A minibinder against a cupin type-2 domain protein

A phenylalanine on a short helix marks this site on the target, a cupin type-2 domain-containing protein. Lysines and leucines follow it along the helix, and a loop bearing histidines and prolines lies alongside.

Target sequence: MKVVKYDSAKRYQPEKGWERISLCEESDISIEYFVKPPKHSSPKHNHPNSQILIVLEGQLSIWTEKDGEVLLNKYDTAYIEGDEVHIVTNPLDTPSVGLDIFVPGRSFDFWLKKKDLLNK

Starting binder, 63 residues: QPPVKVIDIIKPGKDQYAIFVEYDGELYSRQTTISKEKLKKMTEETYRRMLEEGKFFNAKDDQ

A model of the two together, with the target as the first chain:
Amino acid sequence: MKVVKYDSAKRYQPEKGWERISLCEESDISIEYFVKPPKHSSPKHNHPNSQILIVLEGQLSIWTEKDGEVLLNKYDTAYIEGDEVHIVTNPLDTPSVGLDIFVPGRSFDFWLKKKDLLNK
Amino acid sequence: QPPVKVIDIIKPGKDQYAIFVEYDGELYSRQTTISKEKLKKMTEETYRRMLEEGKFFNAKDDQ
């Protein structure tokens, strides 16, 4: 059994008020807890991992080319196929909170490397 | 034509790689299942074609 304590978990803050917290980081699965600031939209992107997004507080909308923009309320869940291009938005004037589950698992290494290269 | 320079290739997960390239003074990235060995063997022309086909994301856009 591996235990991750929330208060000591790895954290990544891409922008002010956007928190990403690694609750599970295994080769076959990973879990990120996130806080998305008011009115924030993630950049359009994709990745090979499949992704499950679960809303814990507030609201999130997900845009894909196939389905357009779909609003998710607390506990609503979306499955995003691997390589599917998507945008995640917090439409509220208050923070929203969710979980992202990735299969296979991933770490923050990609974004940390990108941030490091951009600051040169 | 501006050169395409491979900046780094990393492994952020199982059977997953990320490649960073510089093209026309800007940083681009791609997350892929293509192996590190194959990525190292790709020609500059192949990378340029992939960039022109929109297979990379500009890193400033936080993709």

All structures and effects on binding described here come from a prediction model, not from experiments. At the start, the binder's Ala18, Phe20, Ser29 and Gln31 meet the target's Phe110, while its Gln16, Thr33 and Phe57 meet the target loop from His45 to Asn49. Every swap is in the binder, and each variant is built on and compared with the best design so far.

Computationally, the variant carrying Gln31 to His and Thr46 to Asp binds less well than the starting design. Gln31 lay against the target's His47 and Phe110, whereas Thr46, in a binder helix, had no stable target contact. The variant cannot be placed with confidence, so the cause is unclear.

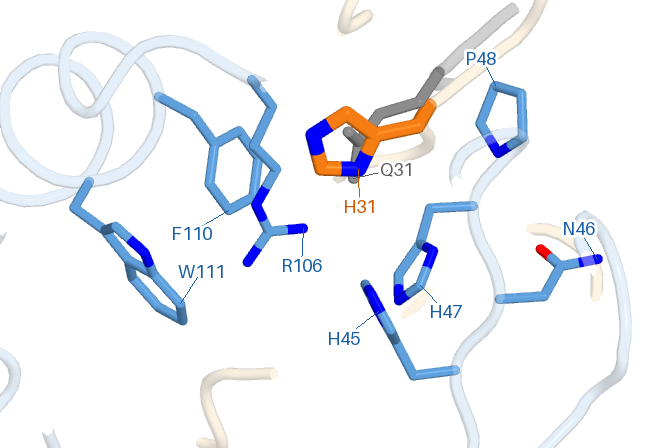
Gln31 to His near target His47 and Phe110, with the old side chain gray, the new one orange and target residues blue. These views use one predicted model apiece and draw its polar contacts as dashes; only those that persist from model to model count as bonds in the text.

Under Thr33 to Arg and Phe57 to Gln, predicted binding is far better. Arg33 keeps the contact with target Pro48 and adds a salt bridge to Asp83. Gln57 still meets target His45 but trades Asn46 for Pro43, and the binder's Gln31 gains a hydrogen bond to target Arg106. Polar groups may suit this loop region, although neither swap is isolated. Both are carried forward.

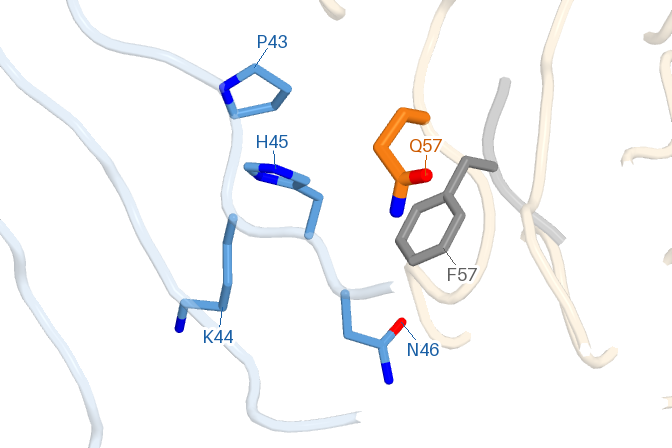
Phe57 to Gln beside target Pro43, His45 and Asn46.

The variant with Ala18 to Tyr and Asp61 to Met shows much poorer predicted binding. Tyr18 touches target Phe110 as the alanine did, and Met61 reaches target Glu15 and Pro43, where the aspartate only grazed Pro43. However, the binder's Phe20 loses Phe110, and its Ala59 loses target Lys114 and Leu118. The tyrosine may crowd its neighbors off the helix.

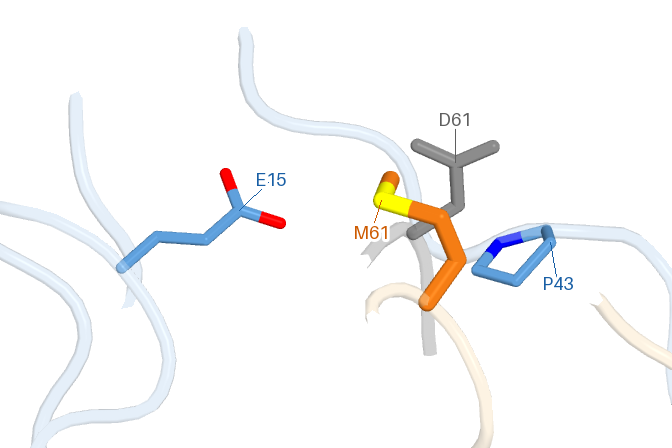
Asp61 to Met with target Glu15 and Pro43.

With Gln16 to Glu and Arg30 to Lys, the computed verdict is weaker binding. Glu16 retains the contact with target Pro48 and the hydrogen bond to Asn49, and now touches Arg106, while the binder's Gln31 loses its hydrogen bond to that arginine. Position 30 only brushes target Asn46 either way. The new acid may disturb the arrangement around Arg106.

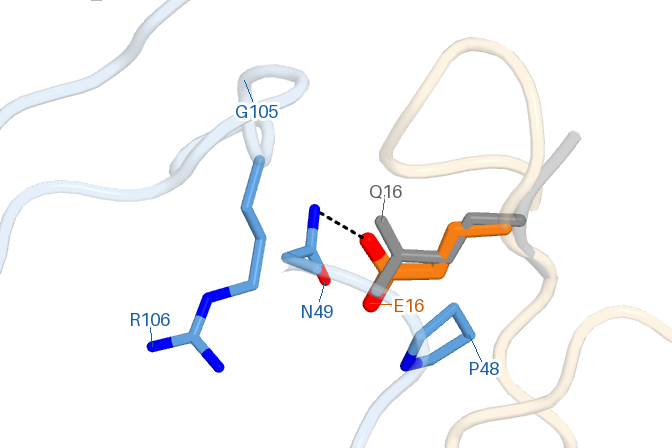
Gln16 to Glu among target Pro48, Asn49 and Arg106.

Given Arg33 to Lys, Ala59 to Trp and Asp61 to Val, predicted binding drops. Lys33 stays on target Pro48 without the salt bridge to Asp83. Trp59 keeps target Lys114 and exchanges Leu118 for Trp18, Phe110 and Trp111, while Val61 is marginal to the interface. The broader aromatic contact brings no net benefit in this combination.

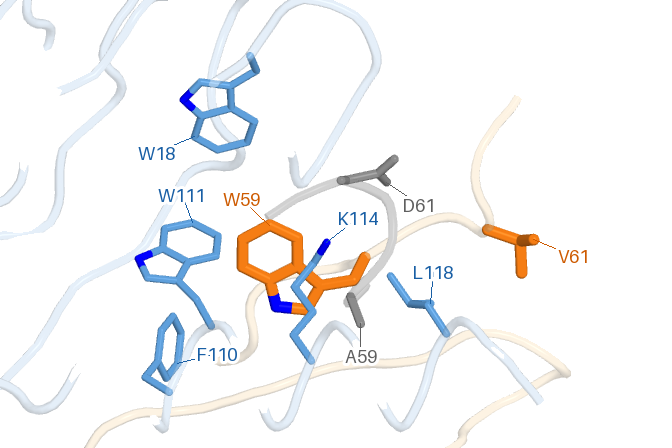
Ala59 to Trp and Asp61 to Val with target Trp18, Phe110, Trp111, Lys114 and Leu118.

In the presence of Leu27 to Phe and Gln31 to Leu, binding appears enhanced in the model. Phe27 holds target Leu117 but lets go of Leu118. Leu31 gives up the hydrogen bond to target Arg106 and remains against His47 and Phe110, whose rings plausibly welcome a nonpolar neighbor. The binder's Asp61 also gains a backbone hydrogen bond to target Lys114. Both swaps are kept.

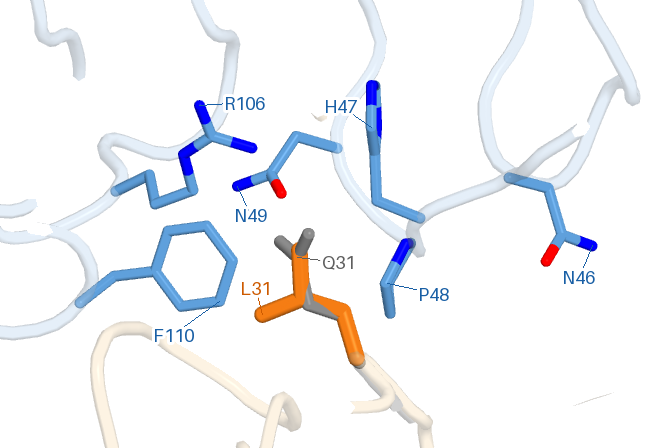
Gln31 to Leu near target His47, Arg106 and Phe110.

The binder carrying Lys14 to Ala and Phe20 to Leu is computed to bind far less well than the best design so far. Lys14 touched target Pro104, and Phe20 spanned Phe110, Lys113 and Leu117. No reliable complex emerges. Leucine may be too small to cover that stretch of helix, though the lost lysine could also matter.

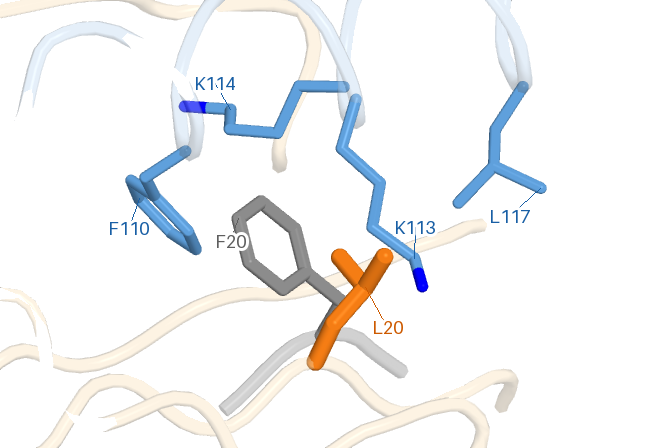
Phe20 to Leu beside target Phe110, Lys113, Lys114 and Leu117.

Under Ala18 to Gly, Thr32 to Ser and Arg33 to Tyr, predicted binding is much worse, and the binder's placement is uncertain. Glycine removes the methyl group that met target Phe110 and may loosen the strand. Tyrosine cannot reproduce the arginine's salt bridge to target Asp83, while Thr32 had only skimmed Pro48. Their contributions cannot be separated.

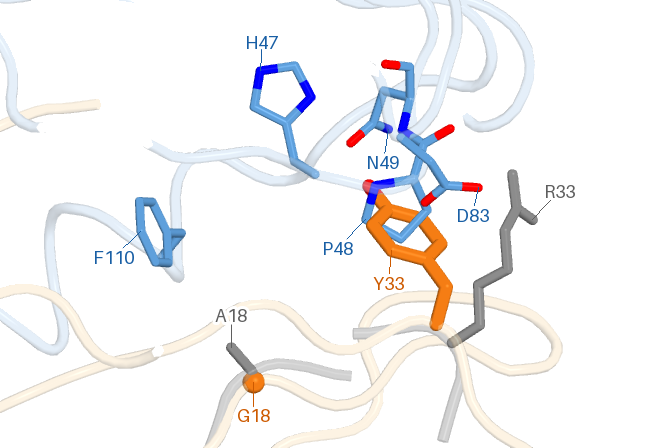
Arg33 to Tyr and Ala18 to Gly, overlaid on the earlier design's pose, with target Pro48, Asp83 and Phe110.

The variant with Pro12 to Leu and Leu31 to Glu shows poorer modelled binding. Leu12 preserves the backbone hydrogen bond to target Ser107 and adds contact with Arg106 and Phe110. Glu31 forms a salt bridge to Arg106 but puts a charge against target His47 and Phe110, where shedding water may cost more than the pairing returns. The binder's Asp62 also loses its salt bridges to target Arg20 and Lys36.

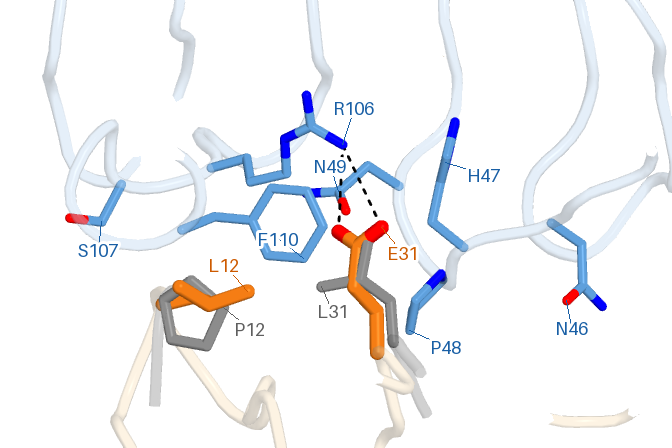
Leu31 to Glu and Pro12 to Leu with target His47, Arg106, Ser107 and Phe110.

For Phe20 to Ile with Asp62 to Phe, the predicted verdict is much weaker binding. The variant removes both the ring lying along the target helix and the acid paired with target Arg20 and Lys36, and it yields no trustworthy structure. The result resembles that of the earlier Phe20 replacement, so it says little about position 62.

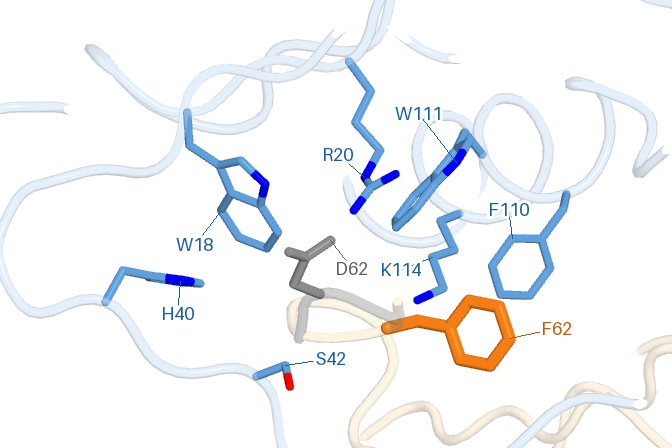
Asp62 to Phe, overlaid on the earlier design's pose, near target Trp18, Arg20, Phe110 and Trp111.

Given Ala18 to Asn and Gln57 to Leu, computed binding falls sharply, with no dependable placement. Asparagine brings a larger, polar group to the spot facing target Phe110, and leucine replaces the amide that lay by target Pro43 and His45. Larger and smaller residues at binder position 18 have now accompanied heavy losses, suggesting a close fit for alanine.

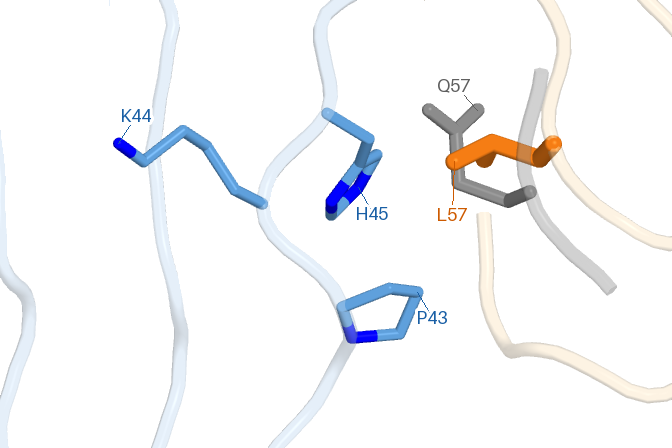
Gln57 to Leu beside target Pro43, Lys44 and His45.

With Leu31 to Ile and Gln63 to Glu, binding appears greatly diminished in the model. Ile31 keeps target Phe110 but shifts from His47 to Pro48, perhaps because it branches nearer the backbone. Glu63 gains a salt bridge to target Arg106 and gives up the glutamine's contact with Phe110 and hydrogen bond to Lys114. The binder's tail rearranges, so either swap could be responsible.

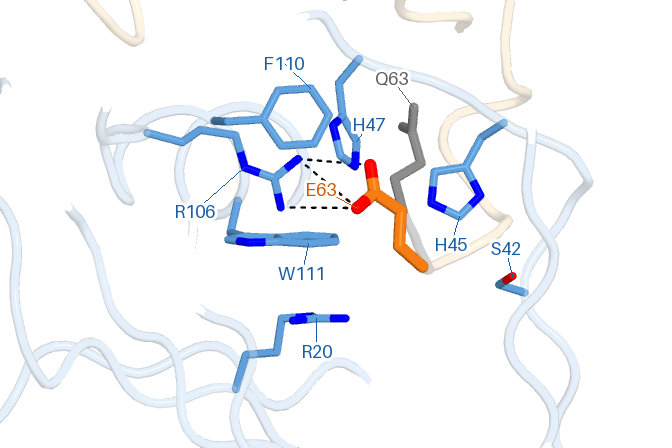
Gln63 to Glu among target Arg20, His45, Arg106 and Trp111.

Computationally, the variant carrying Phe27 to Leu, Arg33 to Ser and Asp62 to Phe compares favorably with the best design so far. The restored Leu27 regains target Leu118 alongside Leu117. Ser33 still touches target Pro48, without the arginine's hydrogen bond there or its salt bridge to Asp83. Phe62 abandons the salt bridges to target Arg20 and Lys36, settles among Pro43, His45, Phe110 and Trp111, and makes a backbone hydrogen bond to Lys114. Filling this ring-lined hollow may outweigh the lost charge pairs. All three swaps are carried forward.

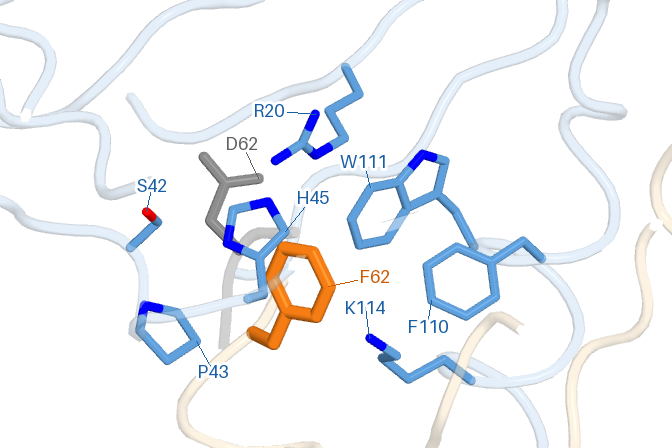
Asp62 to Phe with target Pro43, His45, Phe110, Trp111 and Lys114.

Under Ile7 to Met and Leu31 to Trp, predicted binding is far worse. Met7 meets target Leu117 as the isoleucine did. Trp31 adds target Pro48 to the leucine's His47, Arg106 and Phe110, but the binder's Gln57 loses target Pro43 and its Gln63 loses contact with target Tyr12. The bulky ring may shift the binder's seating.

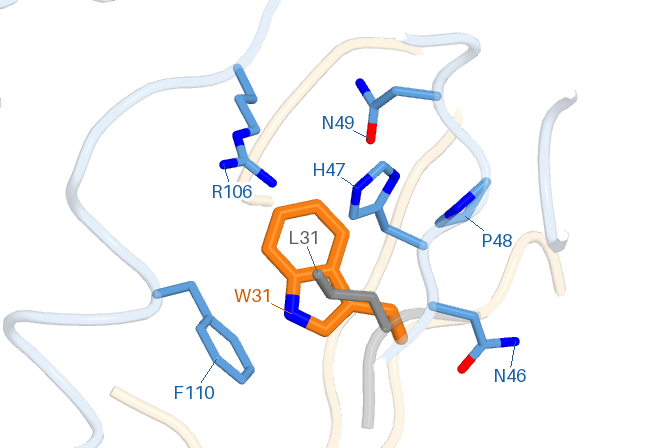
Leu31 to Trp among target His47, Pro48, Arg106 and Phe110.

The variant with Leu31 to His and Phe62 to Gly shows much poorer predicted binding. His31 keeps the leucine's partners and adds a hydrogen bond to target Arg106. Gly62 only grazes the target, leaving the phenylalanine's hollow vacant, and the binder's Gln63 loses its hydrogen bonds to target Tyr12 and Trp18. The missing ring is a likely cause, though histidine may contribute.

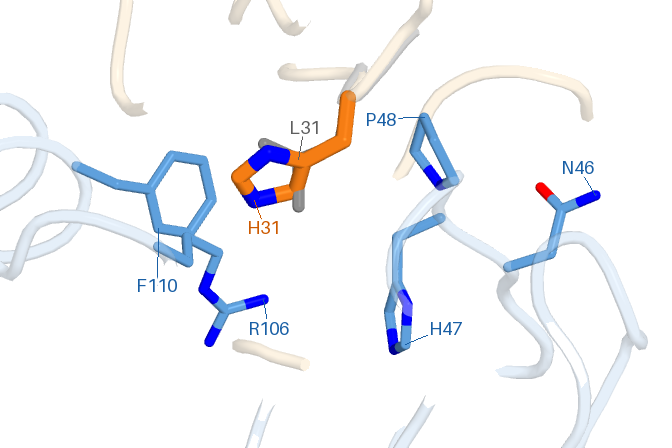
Leu31 to His near target His47, Arg106 and Phe110.

With Phe20 to Leu and Phe62 to Asn, the computed verdict is a large loss of binding. Both original rings touched target Phe110, with Phe20 extending toward Leu117 and Phe62 toward Trp111. The smaller replacements presumably cover less of this surface, but the modelled complex is too uncertain to show it.

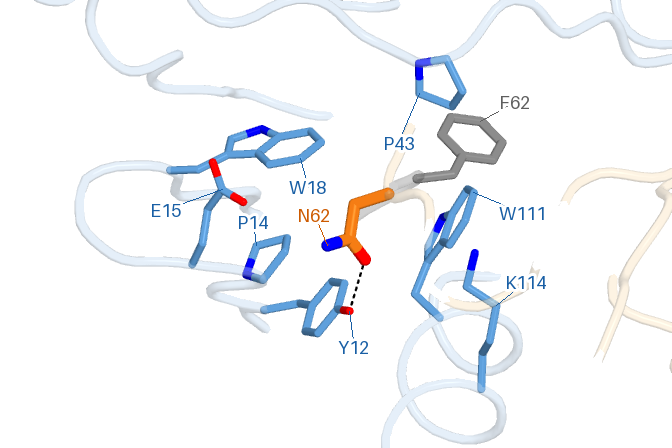
Phe62 to Asn near target Trp18, Pro43, Trp111 and Lys114.

Given Pro12 to Ile, Leu27 to Val and Gln57 to Met, predicted binding drops steeply. Ile12 retains the backbone bond to target Ser107 and adds Arg106 and Phe110. Val27 no longer reaches target Leu118, and Met57 keeps the glutamine's partners. These modest contact changes do not explain so large a loss.

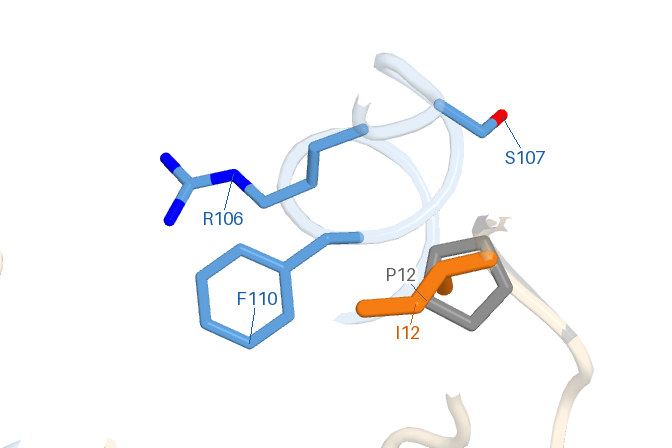
Pro12 to Ile with target Arg106, Ser107 and Phe110.

In the presence of Phe20 to Leu, Ala59 to Lys and Phe62 to His, modelled binding appears much diminished, and no position for the binder is convincing. Besides losing both phenylalanines, the variant puts a positive charge where alanine touched target Lys114 and Leu118. Repulsion from Lys114 may add to the loss of nonpolar contact.

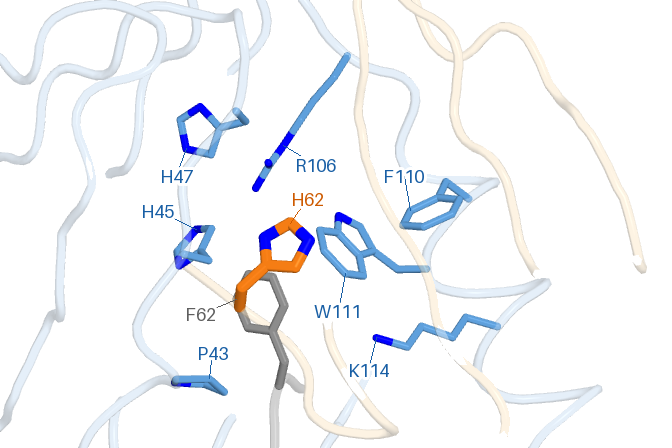
Phe62 to His among target Pro43, His45, Phe110 and Trp111.

The binder carrying Ile7 to Leu, Ala59 to Thr and Phe62 to Ile is computed to bind far less well than the best design so far. Leu7 stays on target Leu117, while Thr59 keeps Lys114 but loses Leu118. Ile62 leaves the hollow and touches only target Trp18, suggesting that this site needs a flat ring as well as nonpolar character.

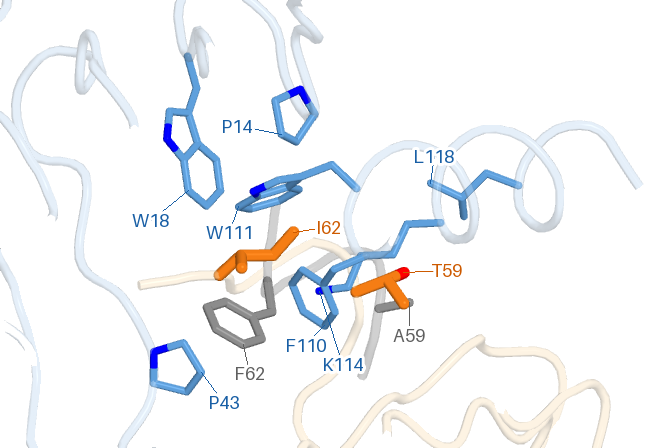
Phe62 to Ile and Ala59 to Thr with target Trp18, Phe110, Trp111, Lys114 and Leu118.

The best design overall is the variant that combined Phe27 to Leu, Arg33 to Ser and Asp62 to Phe. It differs from the start by Gln31 to Leu, Thr33 to Ser, Phe57 to Gln and Asp62 to Phe, and is predicted to bind far better, with a confidently modelled interface.

Final binder: QPPVKVIDIIKPGKDQYAIFVEYDGELYSRLTSISKEKLKKMTEETYRRMLEEGKFQNAKDFQ

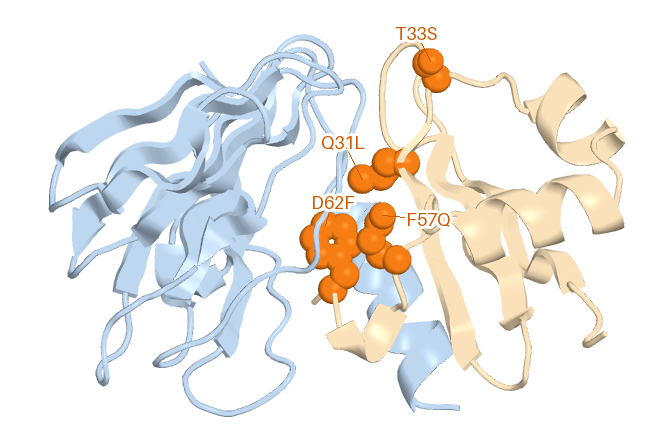
The final complex, with the target pale blue, the binder pale orange and side chains that differ from the start as orange spheres.

The predictions favor a binder that surrounds target Phe110 with closely fitted nonpolar side chains, although no swap was tested alone. They favor phenylalanine at binder position 20, along the target helix, and at 62, by target His45 and Trp111. Alanine suits positions 18 and 59, and leucine suits 31, against target His47 and Phe110. The binder's Ile7 and Leu27 cover the helix's far end at target Leu117. Around this core, the best design pairs Asp8 with target Lys113, hydrogen bonds through Pro12, Gln16 and Gln63, and sets polar Ser33 and Gln57 against the target's histidine-bearing loop.

The predictions argue against replacing either phenylalanine with a smaller residue, changing Ala18, enlarging Ala59, or putting a charge, a bulky ring or an early branch at position 31. Extra contacts and new salt bridges often accompany weaker computed binding, so fit around target Phe110 appears the better guide.